# A nanobody against the helices of a DUF465 protein

The starting design was a nanobody seated against a mostly helical surface of a DUF465 domain-containing protein from Bacillota. Every structure and binding effect described here was computed, not measured.

Target: MDNQLYNQIKAVHEQYIKEQNRLEDEIDRLRREIVCLDNEDEIEALNKLVRIDDIKRKMVVEFIHSLDKIVEQ

Starting nanobody: QVQLVESGGGLVQAGGSLRLSCAASGFDIDDNENGWYRQAPGKQRELVAAIFSNGNEAYADFVKGRFTISRGNAKNTVYLQMNSLSVEDTAVYYCATQPDFDYGGPGKRYWGQGTQVTVSS

Folding the sequences together gives this model.
């Protein structure tokens, strides 16, 4: 593998790791907000946002795993 | 069917300790957001502590390190260890659970019947 190409792939991999961390932090923030709520409609609204972020996080994790396979061998 | 059975409440002197237990059935406590809430007469019910499915914990500011939430997966039970109790901690304490989003929960919180904690000076 060309060293310049490897460094480019590694940089993309690092960006997706950052995105995974960002999504995990946002989900944590939302969950902490949810436990303080007592209104069912507000809880459901925030749970929908958590669902969206979790779907994104799972897709990012799958992409990271794919990049890992390319870089590893 | 989700069921929560609280125990461990009672009368305690200020400065004392209590351990509340919340035995859960109908779901795995590792799959849910679990919490303890309290309601004093004439006040709104408020969060005391929560433990999330990933093991992260949250505490209300008034806890100030005095209480610890935990879970015992072998007994499917959520605990609240309450230390350095004061008269202001007198309330009915409720265990509550909410399904994690991965399990398709409706966003509804399920409640136990509550256990009275009374702190005398």
């Amino acid at each position: 593998m060309d060293n310049q190409l490897y460094n480019q792939i590694k940089a993309v991999h690092e960006q997706y790791i950052k995105e995974q961390n960002r999504l995990e932090d946002e989900i944590d923030r939302l969950r902490r907000e949810i436990v303080c709520l007592d209104n069912e409609d507000e809880i459901e609204a925030l749970n929908k946002l958590v669902r969206i972020d979790d779907i994104k996080r799972k897709m990012v994790v799958e992409f990271i795993h794919s990049l890992d396979k390319i870089v590893e061998q | 069917q989700v069921q929560l059975v609280e125990s461990g409440g009672g009368l305690v002197q200020a400065g004392g300790s209590l351990r509340l237990s919340c035995a859960a059935s109908g779901f795995d406590i590792d799959d849910n957001e679990n919490g303890w809430y309290r309601q004093a007469p004439g006040k709104q019910r408020e969060l005391v502590a929560a433990i999330f499915s990933n093991g992260n914990e949250a505490y209300a500011d008034f806890v100030k390190g005095r209480f610890t939430i935990s879970r015992g997966n072998a007994k499917n039970t959520v605990y609240l260890q309450m230390n350095s109790l004061s008269v202001e901690d007198t309330a009915v304490y409720y265990c509550a659970t909410q399904p994690d989003f991965d399990y398709g929960g409706p966003g509804k919180r399920y409640w136990g019947q509550g256990t009275q904690v009374t702190v005398s000076s």

Numbering runs sequentially along each chain, without an antibody scheme. The binder's framework L47 and CDR2 residues A50 and F52 gathered around target V35, whose backbone formed a hydrogen bond with binder Y37. Binder E33 and D100 made salt bridges with target R31. In CDR3, F101 rested on target V50 and R51, while R109 hydrogen-bonded to the backbone of target I34 and L37.

## Around target R31 and the neighbouring backbone

Against the starting design, N54D with F101Y raised predicted affinity. In CDR2, N54 had lacked a steady partner, whereas the negatively charged aspartate paired with target R31. In CDR3, the new tyrosine kept target V50 and exchanged R51 for I27 and D54. Binder D100 lost its bridge to R31. Either mutation could explain the gain, and both entered the running best.

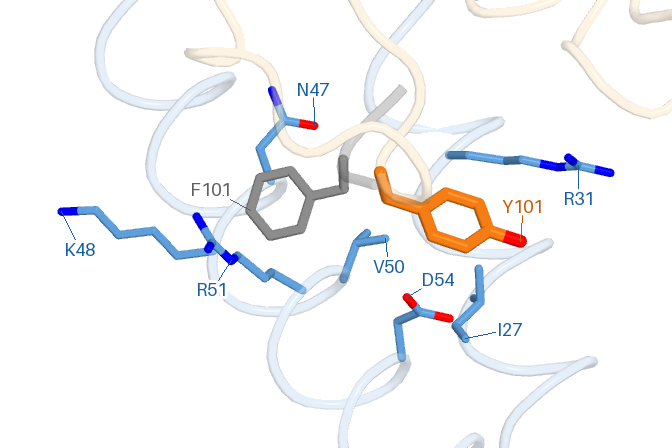
F101Y near target I27, R31, V50, R51 and D54, with the old side chain gray, the new one orange and target residues blue. These views use one predicted model apiece and draw its polar contacts as dashes; the discussion ignores those that don't recur across predictions.

The likely effect of D54W with R109I was much weaker predicted binding. The variant could not be placed reliably and was dropped. Tryptophan cannot replace the salt bridge to target R31, and an isoleucine side chain cannot donate arginine's hydrogen bonds to the target backbone, so either loss may have mattered.

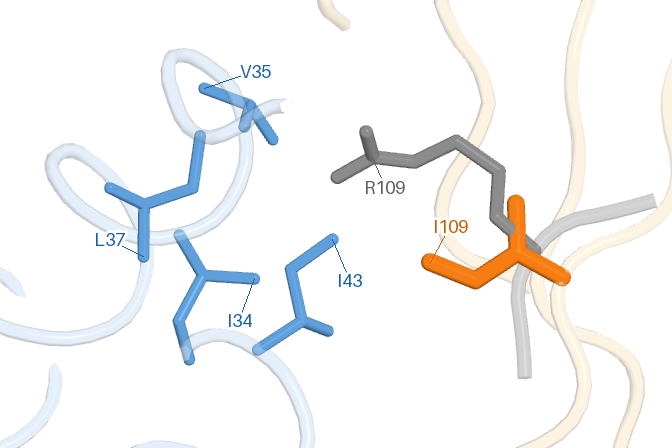
R109I laid onto the earlier pose, beside target I34, V35, L37 and I43.

F52T with R109H seemed to diminish modelled affinity greatly, leaving no dependable pose. The binder's F52 ring had covered target R31, R32 and V35. Threonine offers much less surface, and histidine probably could not reach the backbone that R109 had held.

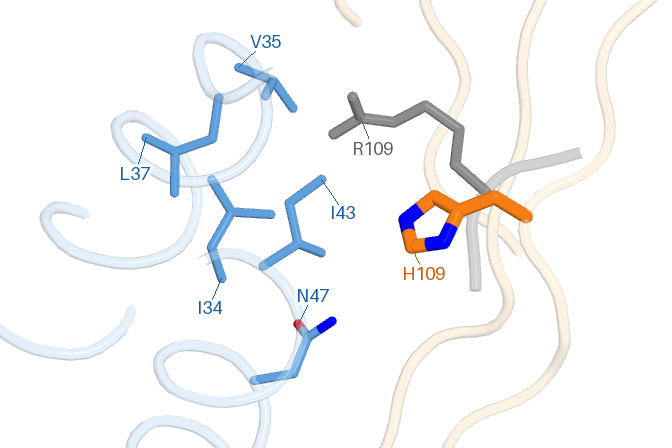
R109H overlaid on the earlier pose, with target I34, V35, L37, I43 and N47.

As a result of A50W with Y101A, much predicted affinity was lost. Without a trustworthy pose, the reasons are inferred: tryptophan may have crowded target V35 where alanine had fitted, while Y101A removed the ring that had lain on target I27, V50 and D54.

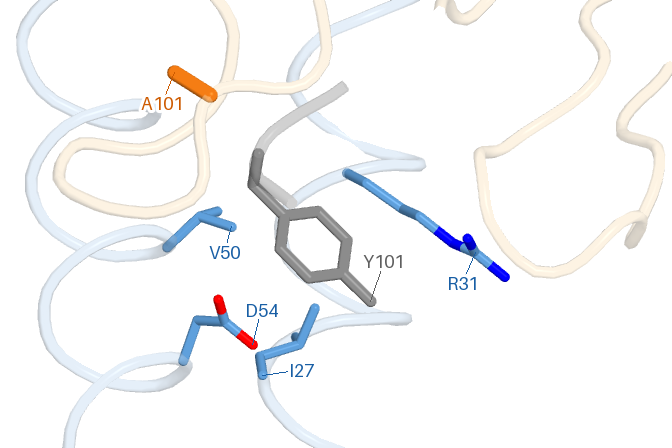
Y101A superimposed on the earlier pose, near target I27, R31, V50 and D54.

Relative to the running best, D54Y with K108N sharply lowered predicted affinity, and the binder's placement became uncertain. K108 in CDR3 had made no consistent contact, so losing the acid facing target R31 is the more obvious explanation, although the variant did not isolate it.

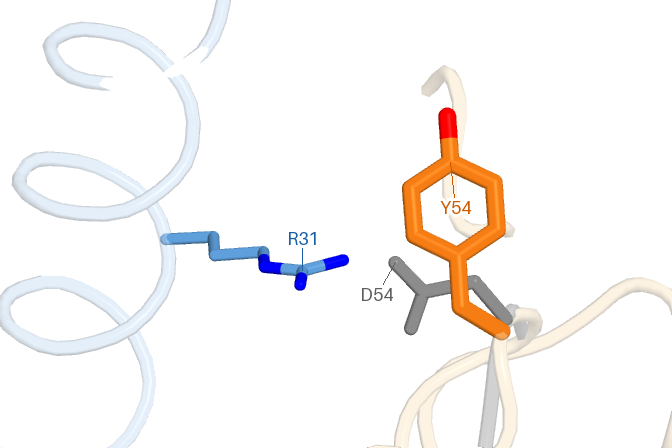
D54Y laid onto the earlier pose, next to target R31.

## The patch formed by target R31, R32 and V35

The expected effect of E33I with N56D was stronger binding. In CDR1, E33 by now lay against target V35, and isoleucine kept that contact with a better-matched, nonpolar side chain. In CDR2, N56 had only grazed target R31 and R32, but aspartate formed salt bridges with both, despite the like charge of target D28 nearby. Binder D100 regained its bridge to R31, which Y101 now also touched. Both mutations were carried forward.

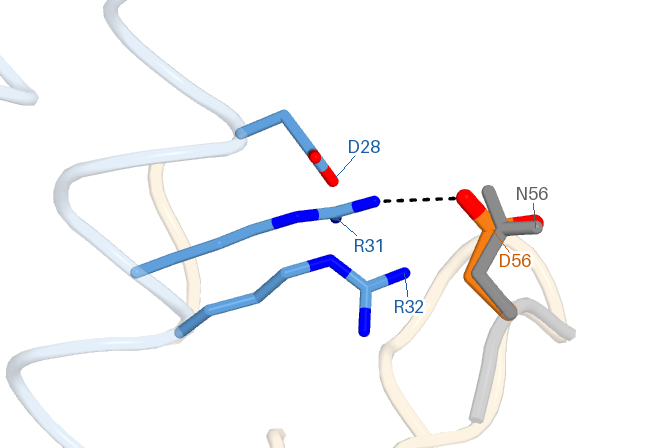
N56D among target D28, R31 and R32.

F52Y with D54S appeared to diminish computed affinity severely. The tyrosine stayed on target R31 and V35 and added a hydrogen bond to the R31 backbone, but left R32. Serine merely brushed R31 where aspartate had formed a salt bridge, and binder E57 lost its backbone hydrogen bond to R32. The new bond apparently could not repay these losses.

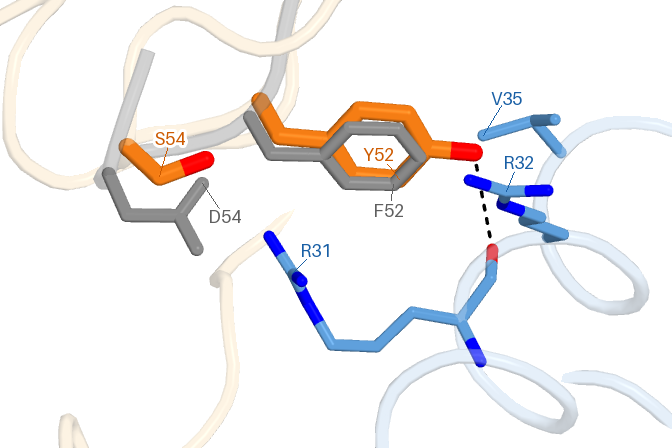
F52Y and D54S beside target R31, R32 and V35.

With I33Y and E57W, predicted affinity was lost. Binder position 33 still touched target V35, and position 57 kept its backbone hydrogen bond to target R32. The contacts therefore do not explain the decline.

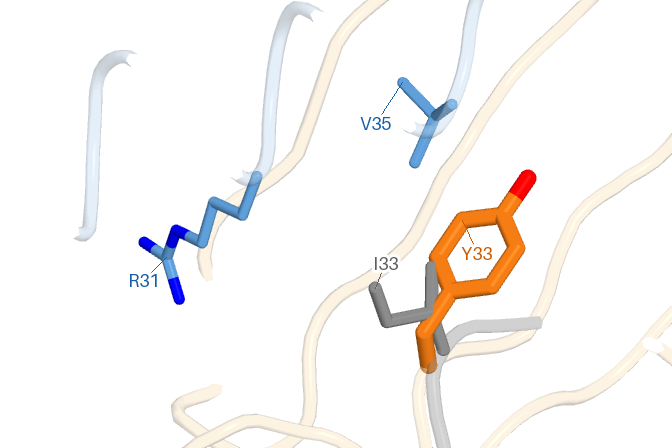
I33Y near target R31 and V35.

Compared with the running best, F52Q with P99L lowered predicted affinity steeply and yielded no reliable pose. P99 in CDR3 had only skimmed target N47, but proline may have helped shape the loop. Glutamine, meanwhile, put a flexible polar group where a ring had covered target V35 and the adjacent arginines.

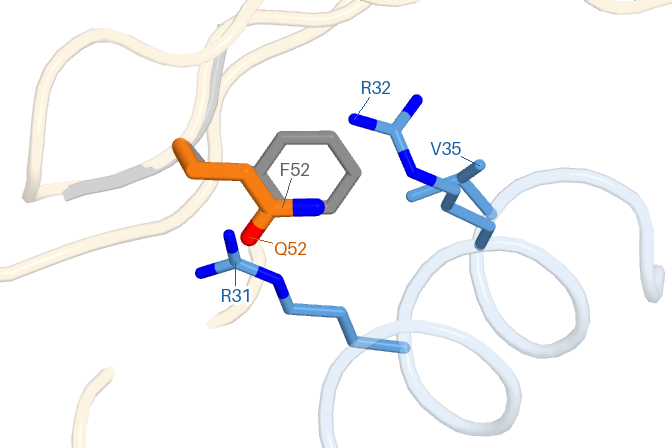
F52Q overlaid on the earlier pose, with target R31, R32 and V35.

The modelled effect of Q98W with Y101N was far weaker binding. Binder Q98 had lightly touched target I34, V35 and I43, and tryptophan settled against V35. Asparagine, however, held none of Y101's contacts with target I27, R31, V50 and D54. The binder shifted, bringing its L47 onto target C36 and its Y103 onto target D54, while its I33 left V35 and its D102 lost a salt bridge to target K58. New contacts alone did not make a better interface.

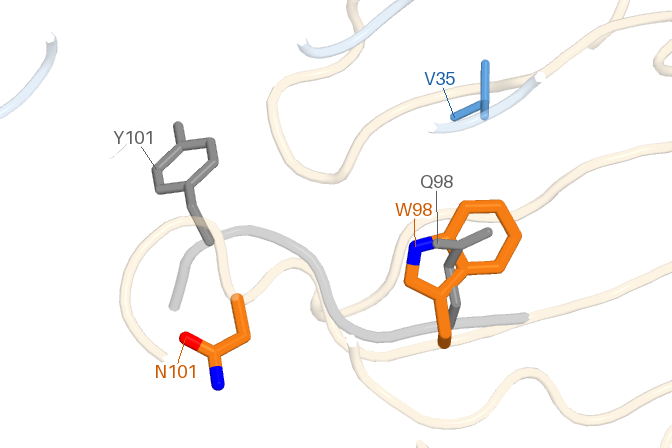
Y101N and Q98W with target V35, the old binder laid onto the new pose.

F52D with E57D seemed to cut predicted affinity drastically, and no convincing pose emerged. Although acids at binder positions 54 and 56 had paired with the target's arginines, one at 52 would also face nonpolar V35, probably a costly place to bury a charge. E57 had bonded to target R32 through the backbone, so the effect of shortening it is unclear.

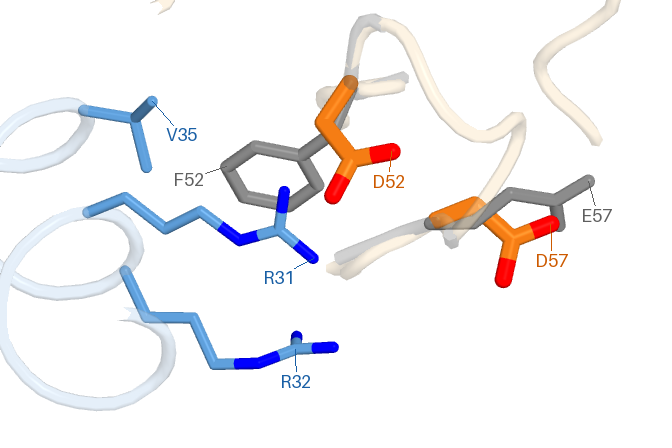
F52D and E57D superimposed on the earlier pose, near target R31, R32 and V35.

As a result of A50F with D54Q, a great deal of computed affinity was lost. Phenylalanine touched target V35 as alanine had, and binder R109 gained a salt bridge with target D38. Neutral glutamine, though, gave up the bridge to target R31 and scarcely reached it. The missing charge is a plausible cause, but bulk at position 50 may have contributed.

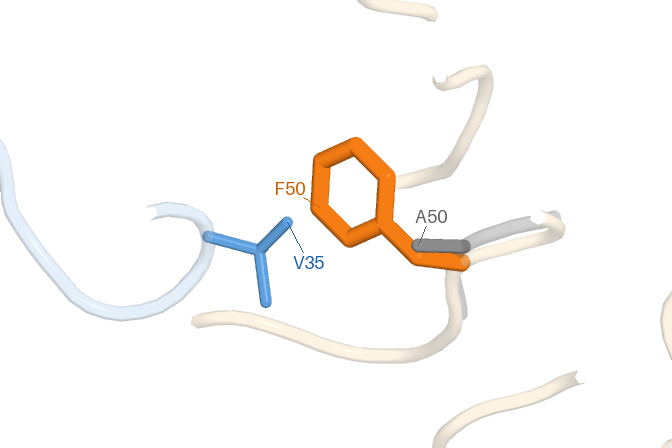
A50F against target V35.

## CDR3 and the edges of the interface

With the running best as the baseline, E57T with G105E raised predicted affinity. Threonine preserved the backbone hydrogen bond to target R32. In CDR3, G105 had lacked a stable contact, whereas glutamate reached target R51 to form a salt bridge, a plausible source of the gain. Binder R45 and L47 also met target D38 and C36, respectively, and binder D102 paired with target R57. In exchange, binder I33 left V35 and binder D56 lost its bridge to R31. Both mutations joined the running best.

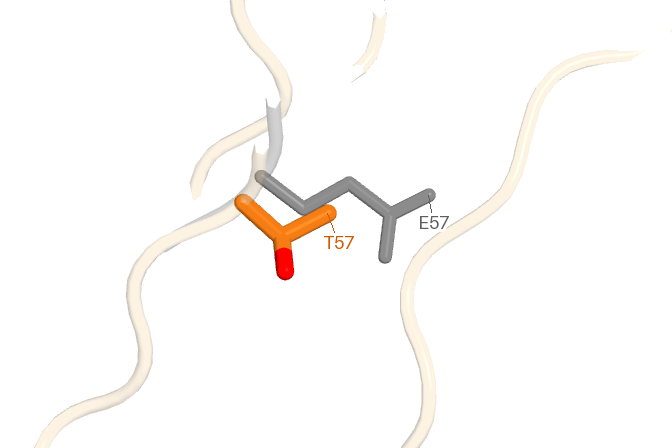
E57T, with no target residue close enough to be drawn.

The predicted effect of D54Q with R109T was much weaker binding, with no credible placement of the binder. Glutamine removed the charge facing target R31, and threonine was probably too short to replace arginine's hydrogen bonds to target I34 and L37.

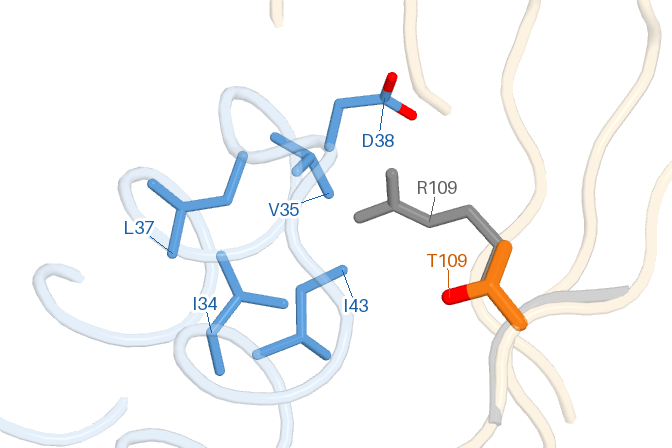
R109T laid onto the earlier pose, beside target I34, V35, L37, D38 and I43.

Y101E with P106Y seemed to diminish modelled affinity. Binder Y101 had rested on target I27, R31 and D54, and binder P106 on target R51, but neither replacement found a lasting partner. The salt bridges from binder D102 to target R57 and binder E105 to target R51 disappeared, as did binder R45's packing against D38. Binder Y103 met target V50, apparently without compensating.

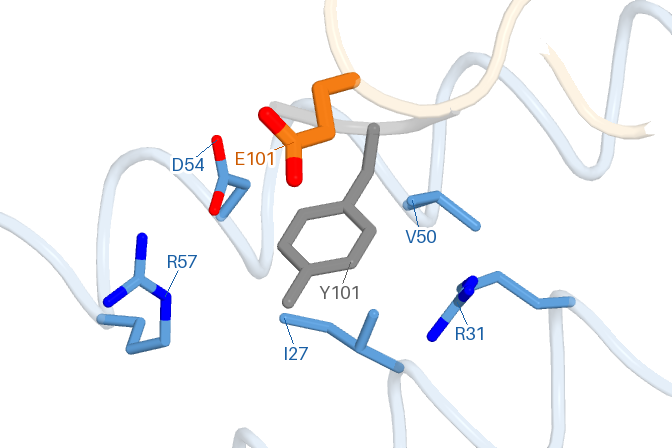
Y101E near target I27, R31, V50, D54 and R57.

With T57Y and D102Q, predicted affinity was neither appreciably gained nor lost, and the running best stood. Tyrosine kept the backbone hydrogen bond to target R32. Glutamine gave up salt bridges with target R57 and K58 but also removed a like charge beside target D54, so these effects may have cancelled.

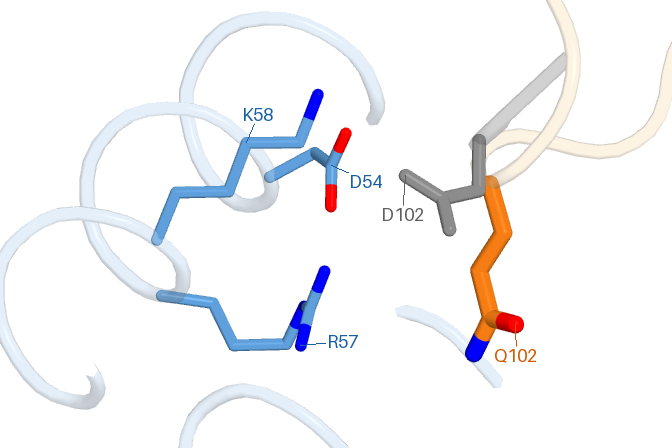
D102Q near target D54, R57 and K58.

## The whole interface

The best design overall carried E33I, N54D, N56D, E57T, F101Y and G105E. Its predicted binding was far better than the starting design's, with moderate confidence in the modelled interface.

Final nanobody: QVQLVESGGGLVQAGGSLRLSCAASGFDIDDNINGWYRQAPGKQRELVAAIFSDGDTAYADFVKGRFTISRGNAKNTVYLQMNSLSVEDTAVYYCATQPDYDYGEPGKRYWGQGTQVTVSS

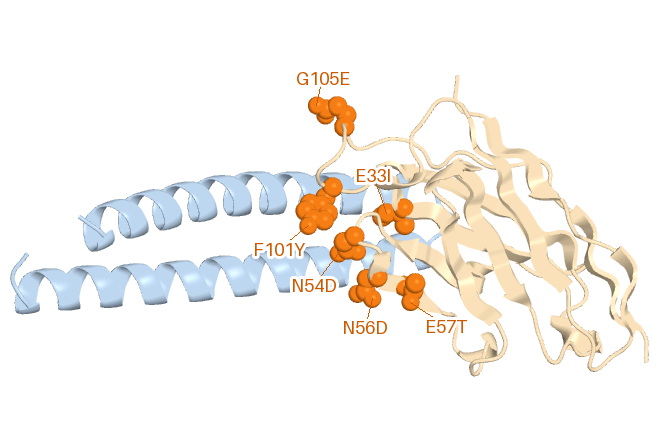
The final complex, with the target pale blue, the binder pale orange and side chains that differ from the start as orange spheres.

The predictions favor a nonpolar centre around target V35, supplied by binder L47, a small A50 and phenylalanine at 52, with an aromatic ring at 101 lying across target I27, R31 and D54. Around these, they favor binder acids at 54 and 100 for target R31, at 56 for R32 and at 105 for R51. Binder Y37 and the long R109 supply hydrogen bonds to the target backbone. Binder position 57 kept its backbone bond with varied side chains, and the acid at 102 appeared dispensable.

Because mutations came in pairs, each preference remains an inference. With that caution, the predictions argue against enlarging binder A50, replacing F52 or R109, neutralizing the acid at 54, or removing the ring at 101.